Scientist: The target is a Knr4/Smi1-like domain-containing protein from Bacilli.

Target sequence: MNNINGFGYVSDVDILSLEEKFDIVFPDDYKEFLENYNGGLPKKNYLITHLANTGEEIVLGSLLGISENENFDLGTWFFEYEDELPPSSFIIGTEYNSGLFIMITIGDEKGVYFWDDAQELEGSSDEENVYWVADTFNGFLKSFTIKD

Starting minibinder: MRKTLKEFMKFMREISKEATLEDKREIFYFVLLNNEAKEGVREIKDDPDLSPAEKLELVKEFIKEEKERLSQ

Co-folded model of the target and the binder:
Amino acid sequence: MNNINGFGYVSDVDILSLEEKFDIVFPDDYKEFLENYNGGLPKKNYLITHLANTGEEIVLGSLLGISENENFDLGTWFFEYEDELPPSSFIIGTEYNSGLFIMITIGDEKGVYFWDDAQELEGSSDEENVYWVADTFNGFLKSFTIKD
Amino acid sequence: MRKTLKEFMKFMREISKEATLEDKREIFYFVLLNNEAKEGVREIKDDPDLSPAEKLELVKEFIKEEKERLSQ
């Protein structure tokens, strides 16, 4: 959390409105993040996590929020990608290559995943383009370390 | 309403093997923090005669020129 410049605070009404538009109930830890930070950008340092099953290093680009800047807005990213997203999922953030962080909110697969759209272009294997990162949003945030 | 975010992320993928980490960081944030820059980048991205390396160098030059213009 100290490594992120948030976009500001949002109301419970704004969060509820977005949940209704997505037809998704946000996890409590994610709602707390939205209320306190409303998304955000990394400070000057690179924030990295690693995919457990491949060891690949992923650099955080942005965390989305409820924002007038469409490039960082949860709604804008969701509706641009909704025809490709897994059921009951939405985009919570980006790498600054082409990868996306998504959250699946229901079922045995609940958690935060990295979605690498490039593998669709090269291999056409749908099973290999979504990679587990963390079980919860707070677990996801804790997975990042600073790279100098 | 355009699907410009999806197209921009595809562009970042296209240049990724040519670009350094710092190049990618600079391009990503400059473009997403300056909505008017998206159109200049799109013109370069959509040019079918340019290689990924050529697109990277032209985008870097475009951003340099835009930073100079905005500092005036």
């Amino acid at each position: 959390m100290n490594n992120i410049n948030g976009f500001g605070y949002v109301s419970d009404v704004d969060i509820l409105s977005l949940e209704e538009k997505f037809d998704i109930v946000f996890p409590d830890d994610y709602k707390e993040f939205l209320e306190n930070y409303n998304g955000g950008l990394p400070k000057k340092n690179y924030l990295i996590t690693h995919l457990a099953n491949t060891g690949e290093e992923i650099v955080l680009g942005s965390l989305l929020g409820i924002s007038e800047n469409e490039n960082f807005d949860l709604g804008t990213w969701f509706f641009e990608y909704e025809d490709e997203l897994p059921p009951s999922s939405f985009i919570i953030g980006t790498e600054y290559n082409s990868g996306l962080f998504i959250m699946i909110t229901i079922g045995d697969e609940k958690g935060v995943y990295f979605w690498d759209d490039a593998q669709e272009l090269e291999g056409s294997s749908d099973e290999e383009n979504v990679y587990w990162v963390a079980d919860t949003f707070n677990g996801f945030l804790k997975s990042f370390t600073i790279k100098d | 309403m355009r699907k410009t975010l999806k197209e921009f992320m595809k562009f970042m993928r296209e240049i990724s093997k040519e670009a350094t980490l710092e190049d990618k960081r600079e391009i990503f944030y400059f473009v997403l923090l300056n909505n008017e820059a998206k159109e200049g980048v799109r013109e370069i991205k959509d040019d079918p005669d340019l290689s990924p390396a050529e697109k990277l160098e032209l985008v870097k030059e475009f951003i340099k020129e835009e930073k100079e213009r905005l500092s005036q």

Colleague: Every structure and effect here is a computed prediction, with no lab measurement behind it.

Scientist: The first candidate is K3→T + K24→R. Binder K3 rests on target E80, while K24 lies against target Y96 and N97, hydrogen-bonding to the latter. What happens?

Colleague: The predicted effect is negative, so the start remains the working design. R24 gains a salt bridge to target E120 but loses Y96 and the hydrogen bond. T3 and its neighbors also loosen their hold on target E80, so either substitution could be responsible.

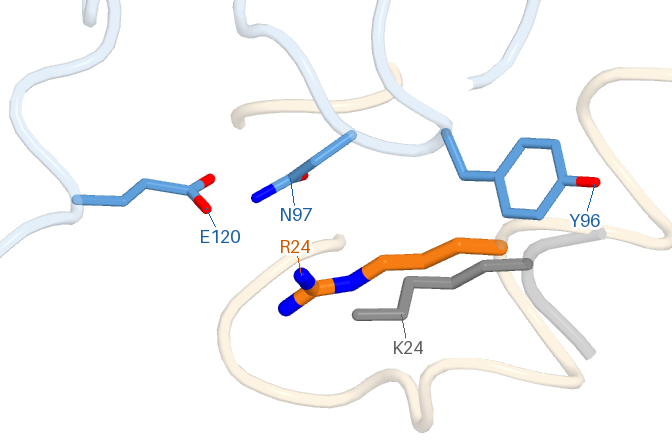
K24→R near target Y96, N97 and E120, with the old side chain gray, the new one orange and target residues blue. Dashes in these pictures mark polar contacts in a single prediction; a bond that most other predictions lack is treated as absent in the text.

Scientist: And K24→Q + R25→I? In helix 2, R25 hydrogen-bonds to the backbone of target K43 and K44 and lies along Y46 and Y96.

Colleague: The predicted effect is neutral, and neither is kept. Q24 retains the bond to target N97, and I25 still covers both tyrosines. Those contacts may matter more than the positive charges.

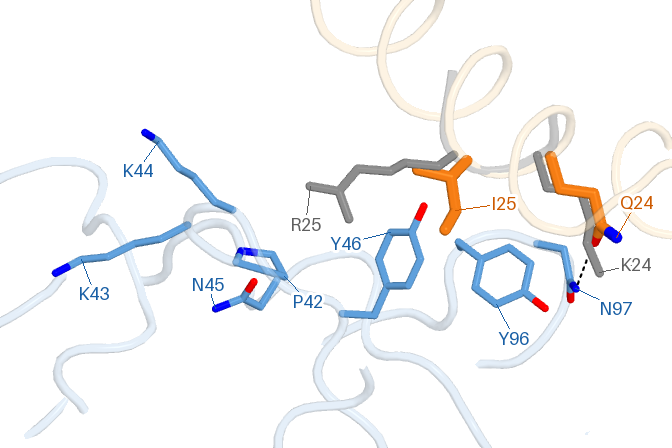
K24→Q and R25→I beside target K43, K44, Y46, Y96 and N97.

Scientist: What about L21→M + L33→I? Near opposite ends of helix 2, L21 touches target Y46 and Y96, and L33 touches target F72.

Colleague: This pair has a negative predicted effect. I33 still reaches target F72, but M21 loses Y96. Leucine's branched tip may fit the tyrosines better.

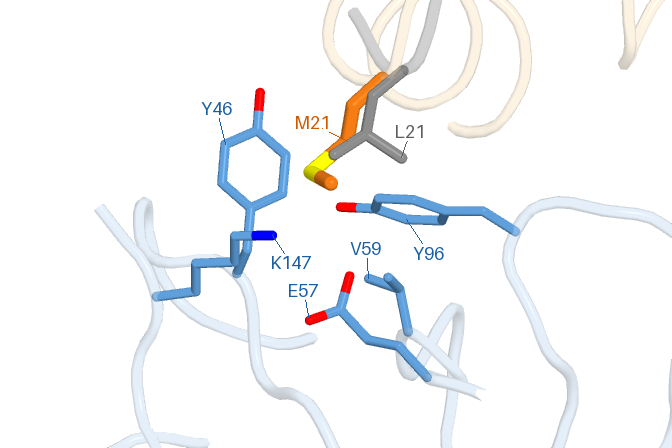
L21→M near target Y46, V59 and Y96.

Scientist: Next is F28→M + L32→E. F28 sits against target G61 and Y96. L32 nestles against target N71 and F72, its backbone bonding to N69 and N71.

Colleague: The predicted effect is strongly negative. M28 keeps its partners and adds target L41, but E32 retains only the N71 backbone bond, and binder Y29 leaves target G61. A carboxylate probably suits the surface near F72 poorly, though both changes may contribute.

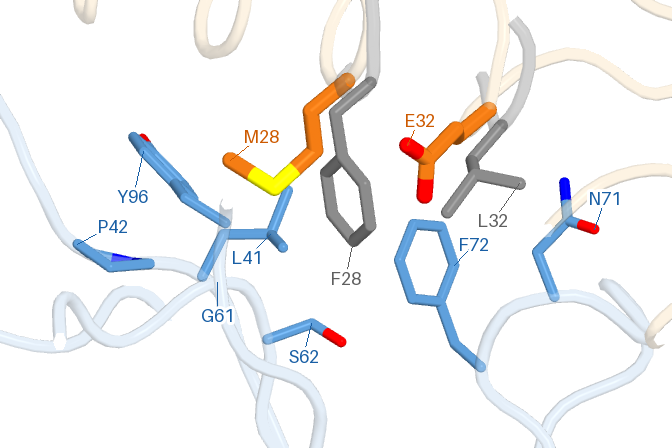
F28→M and L32→E among target L41, G61, N71, F72 and Y96.

Scientist: How does R2→K + E22→I fare? R2 only grazes target E80, and E22 in helix 2 hydrogen-bonds to target Y46.

Colleague: It comes out negative in the prediction. K2 is just as peripheral, while I22 has no lasting contact and binder R25 loses its bond to target K44. Isoleucine cannot accept the tyrosine's hydrogen bond, which may explain the cost.

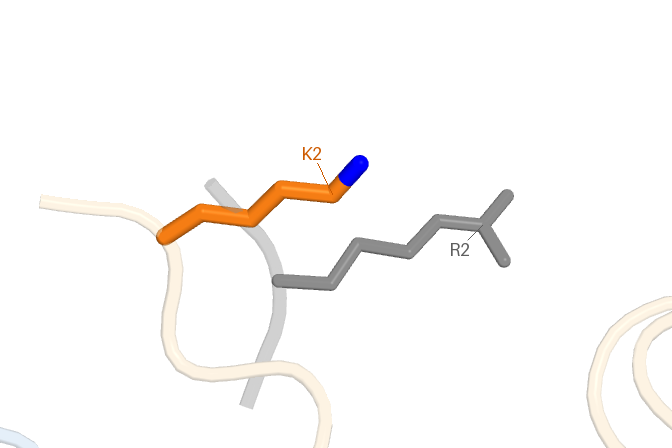
R2→K, with no target residue close enough to draw.

Scientist: Consider K3→E + L33→F, replacing the lysine on target E80 and the leucine on target F72.

Colleague: The predicted effect is strongly negative, and no reliable binding arrangement emerges. Repulsion from target E80 or crowding at F72 is conceivable, but there are no contacts to check.

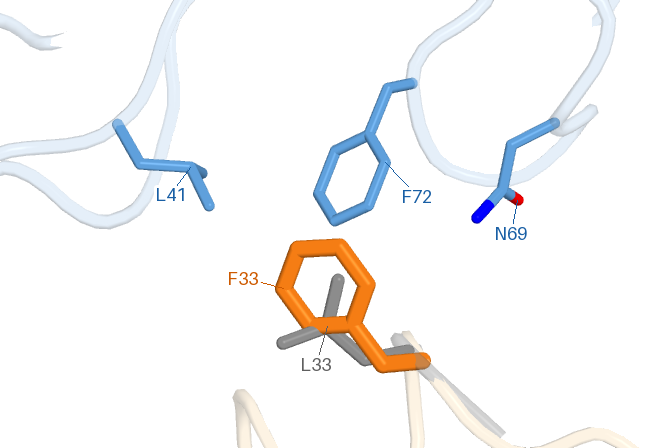
L33→F near target L41, N69 and F72.

Scientist: What of K6→E + R13→Q, in helix 1? K6 hydrogen-bonds with target E80, touches Y81 and forms salt bridges with D83 and E84. R13 rests on target S98 and A118.

Colleague: The prediction is essentially unchanged, so the working design stays. E6 keeps target Y81 and its backbone bond to E80, but faces like charges at E84 and D117. Q13 and binder S16 both pick up target E120, possibly compensating.

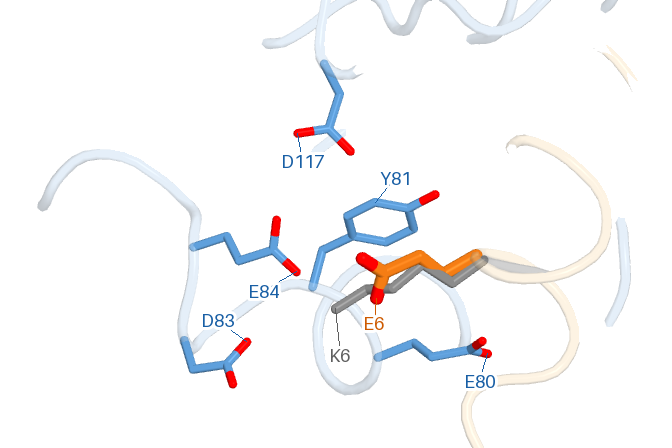
K6→E beside target E80, Y81, D83, E84 and D117.

Scientist: Now T4→P + R13→G. T4 begins helix 1, its backbone bonding to target E80, and R13 lies on target S98 and A118.

Colleague: The predicted effect is positive, making this the working design. Both new residues merely brush the target, while binder K6 gains a salt bridge to target D117. Proline often suits a helix start, and losing the arginine may let the helix settle, but neither substitution is isolated.

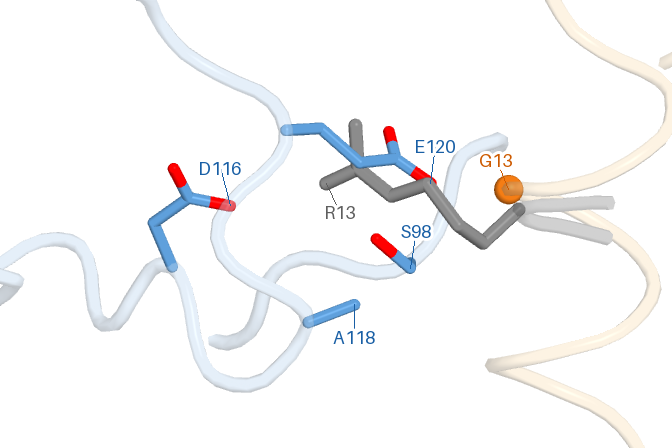
R13→G near target S98, D116, A118 and E120.

Scientist: And K6→L + R25→L? K6 now pairs with target E84 and D117, and R25 bonds to the backbone of target K43 and K44.

Colleague: A large negative effect is predicted. The leucines keep the tyrosine contacts but none of those polar links, and binder Y29 slips off target L41 and Y96. Earlier candidates tolerate losing either charge, so the combined loss or leucine's shape may be the trouble.

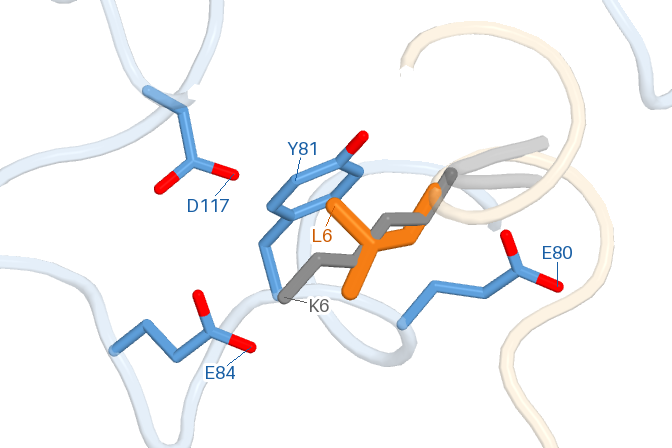
K6→L beside target E80, Y81, E84 and D117.

Scientist: What about L5→Y + G13→Y, both in helix 1? L5 tucks against target N71, T76, W77 and E80, while G13 skims target N97, S98 and E120.

Colleague: Here the predicted effect is sharply negative. Y5 adds hydrogen bonds to target N71, and Y13 reaches A118 and E120. Yet helix 2 loses links to target N97, G61 and N69, suggesting that the added bulk displaces it.

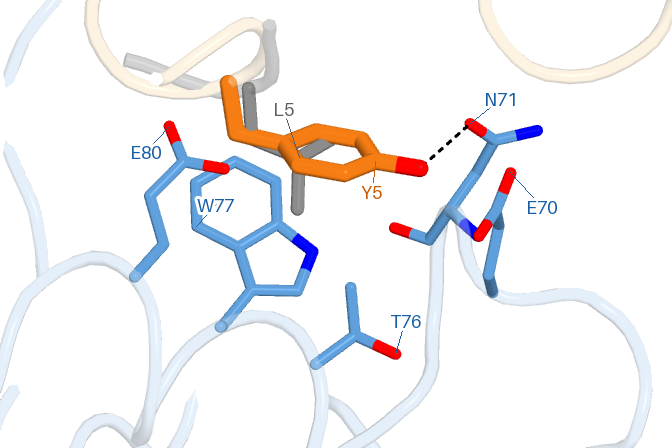
L5→Y among target E70, N71, T76, W77 and E80.

Scientist: Take L21→W + L32→Y. L21 currently touches target Y46, V59, Y96 and K147, and L32 holds target N69, N71 and F72.

Colleague: The predicted effect is heavily negative. W21 loses target Y46 and K147, and Y32 trades all its contacts for W77. These larger rings probably keep helix 2 from seating as before.

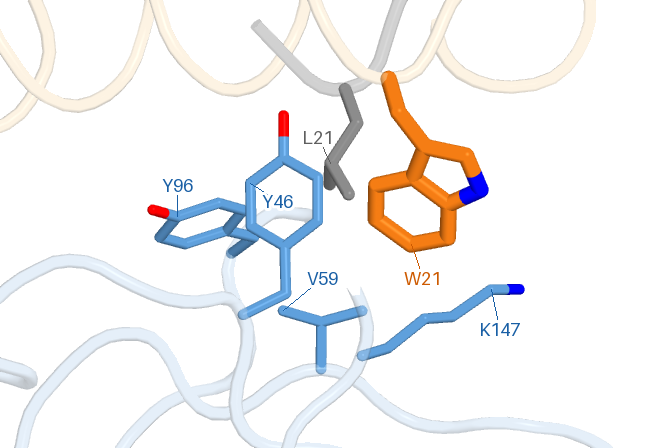
L21→W near target Y46, V59, Y96 and K147.

Scientist: How about P4→H + N35→Q? P4 is only just in contact with target E80, and N35 in helix 3 hydrogen-bonds to target N71.

Colleague: That gives a negative predicted effect. H4 stays marginal, Q35 finds no stable partner, and binder K3 and K6 lose salt bridges to target D83 and D117. Glutamine may be too long for that bond, or proline may have steadied helix 1.

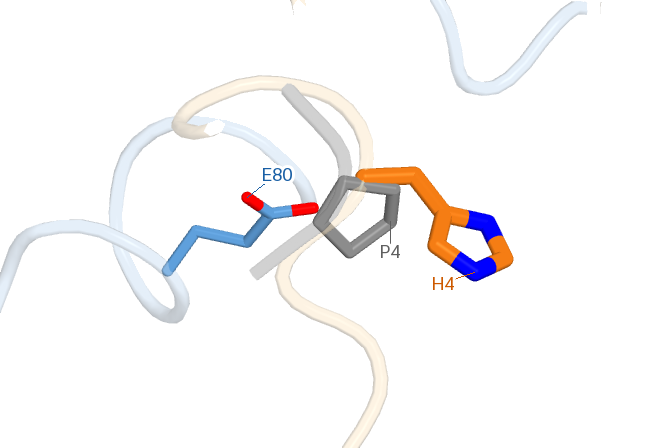
P4→H beside target E80.

Scientist: Then F28→H + L58→A. F28 lies on target G61 and Y96, while L58 in helix 4 has no regular target contact.

Colleague: The predicted effect is positive, and both carry forward. H28 keeps the same partners, A58 stays off the interface, and binder M9 and K24 gain contact with target L100 and Y96, respectively. A smaller, polar ring may fit better, though A58 could act through the binder's fold.

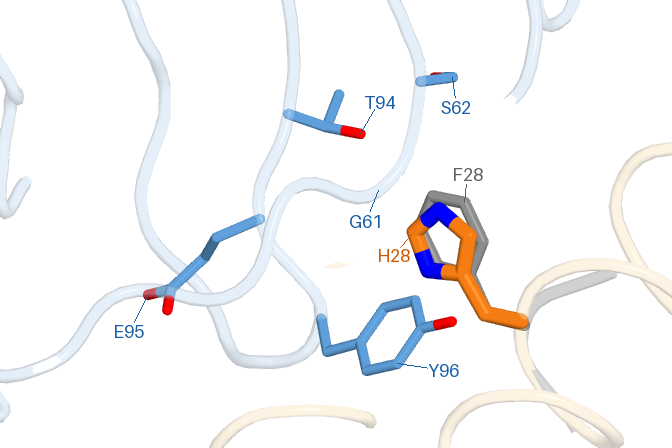
F28→H among target G61, S62, T94, E95 and Y96.

Scientist: What does L21→R + V31→L do? L21 meets target Y46, Y96 and K147, and V31 in helix 2 grazes target N71.

Colleague: Its predicted effect is negative. R21 keeps the tyrosines and pairs with target E57, but leaves K147. L31 remains marginal, and binder K38 loses its salt bridge to target E70. The new charge pair apparently fails to offset these losses.

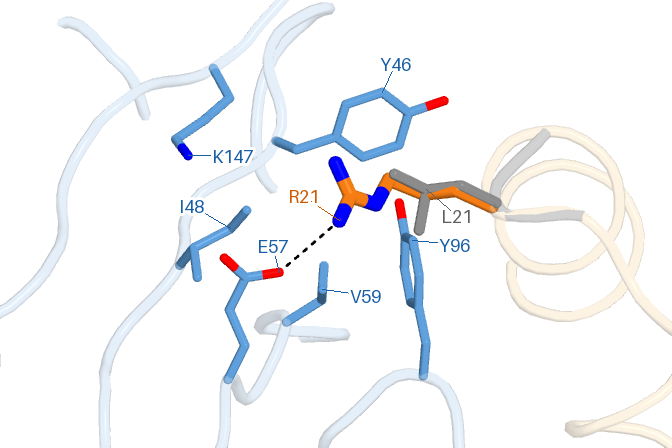
L21→R near target Y46, E57, Y96 and K147.

Scientist: And L5→Q + L32→F? L5 lies against target N71, T76, W77 and E80, and L32 against target N71 and F72.

Colleague: No real effect is predicted, and neither is adopted. Q5 loses target T76 but hydrogen-bonds to N71. F32 keeps leucine's contacts and adds target W77 and T94, so a ring can fit here, perhaps because it lacks tyrosine's hydroxyl.

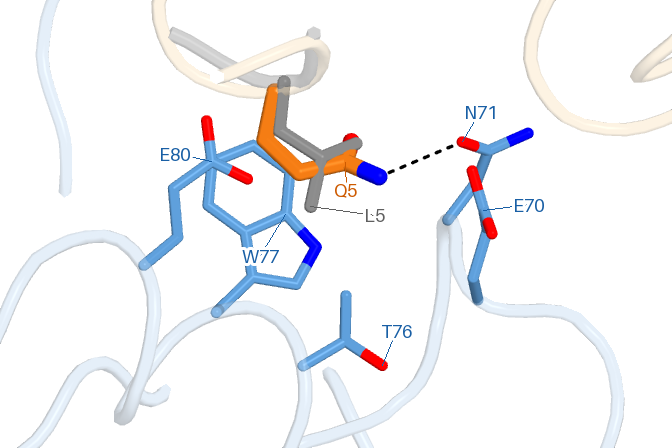
L5→Q among target E70, N71, T76, W77 and E80.

Scientist: What about L5→F + E22→R? L5 occupies that same patch around target W77, and E22 hydrogen-bonds to target Y46.

Colleague: The effect is predicted to be negative. F5 keeps leucine's partners and adds target E70, while R22 hardly reaches Y46. The lost hydrogen bond is one plausible cause, and a ring at binder position 5 is another.

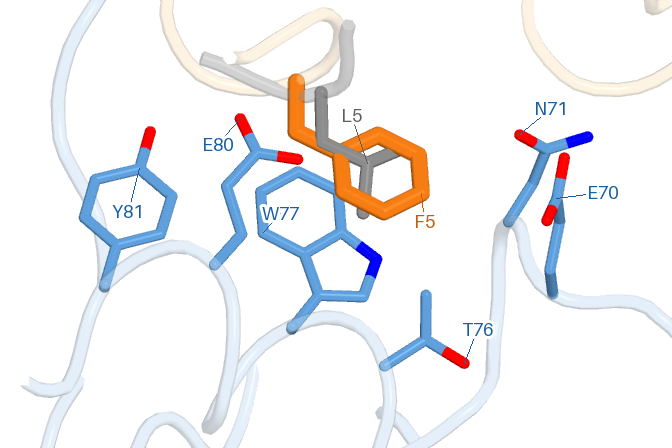
L5→F among target N71, T76, W77, E80 and Y81.

Scientist: Next, E7→N + N35→P. E7 in helix 1 has no consistent target contact, and N35 hydrogen-bonds to target N71.

Colleague: A positive effect is predicted, so the working design takes both. N7 stays clear of the target, while P35 lies against target N69, E70 and N71, and binder V31 gains a backbone bond to N71. Proline may shape the start of helix 3 to this loop, though removing E7's charge near an acidic surface could also help.

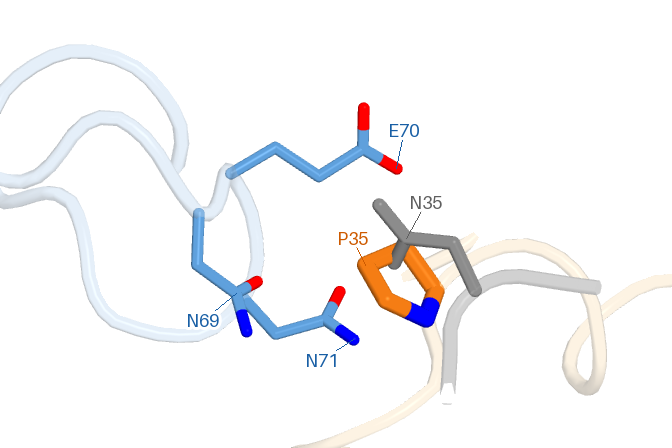
N35→P beside target N69, E70 and N71.

Scientist: How does L5→T + H28→G do? L5 sits on the target's W77 patch. H28 touches target G61 and Y96 and now hydrogen-bonds to T94.

Colleague: The predicted effect is strongly negative, with no trustworthy placement of the binder. Shrinking both side chains probably removes too much packing, and glycine may weaken helix 2.

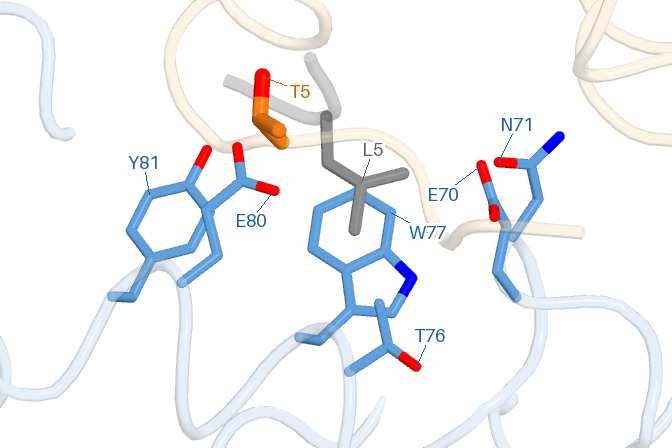
L5→T laid onto the working design's pose, near target N71, T76, W77 and E80.

Scientist: And K6→F + E22→W? K6 contacts target E80 and Y81 and pairs with E84, while E22 now only brushes target Y46.

Colleague: The prediction shows a large negative effect, and the complex is too uncertain to read contacts from. Bulky rings may be poor replacements for these charged side chains.

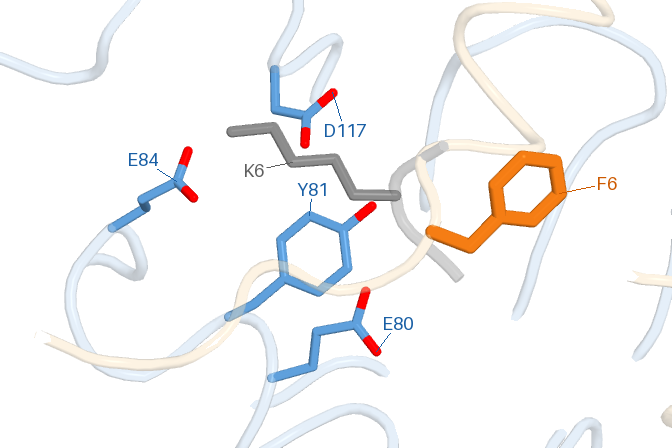
K6→F laid onto the working design's pose, near target E80, Y81, E84 and D117.

Scientist: Which design comes out best overall?

Colleague: The one carrying T4→P + E7→N + R13→G + F28→H + N35→P + L58→A. Its predicted effect relative to the start is strongly positive, and its modelled interface is confident.

Final sequence: MRKPLKNFMKFMGEISKEATLEDKREIHYFVLLNPEAKEGVREIKDDPDLSPAEKLEAVKEFIKEEKERLSQ

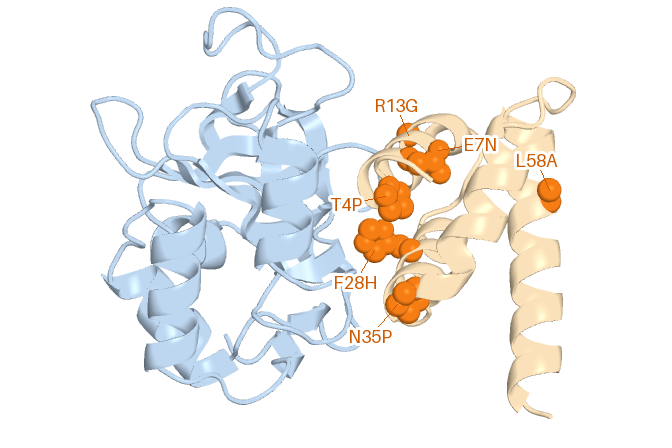
The final complex, with the target pale blue, the binder pale orange and side chains that differ from the start as orange spheres.

Scientist: So what does this target want from a binder?

Colleague: In helix 1, the predictions favor medium-sized side chains around target W77, supplied by binder L5 and M9. Binder K3 and K6 complement target D83 and E84, although the charge at 6 is not indispensable.

In helix 2, they favor leucine at 21 against target Y46 and Y96, a hydrogen-bonding side chain at 24 for N97, and arginine or isoleucine at 25 along the tyrosines. Binder H28 and Y29 cover target G61 and Y96, while nonpolar residues at 32 and 33 meet F72. Binder P35 and K38 then hold the target loop from N69 to N71. The best design also has proline at 4 and glycine at 13.

Because the substitutions come in pairs, the cautions are tentative. The predictions disfavor rings at binder positions 5, 6, 13 and 21, replacing E22, glutamate or tyrosine at 32, and shrinking 5 and 28 together. Extra contacts seem to help little when they pull helix 2 out of place.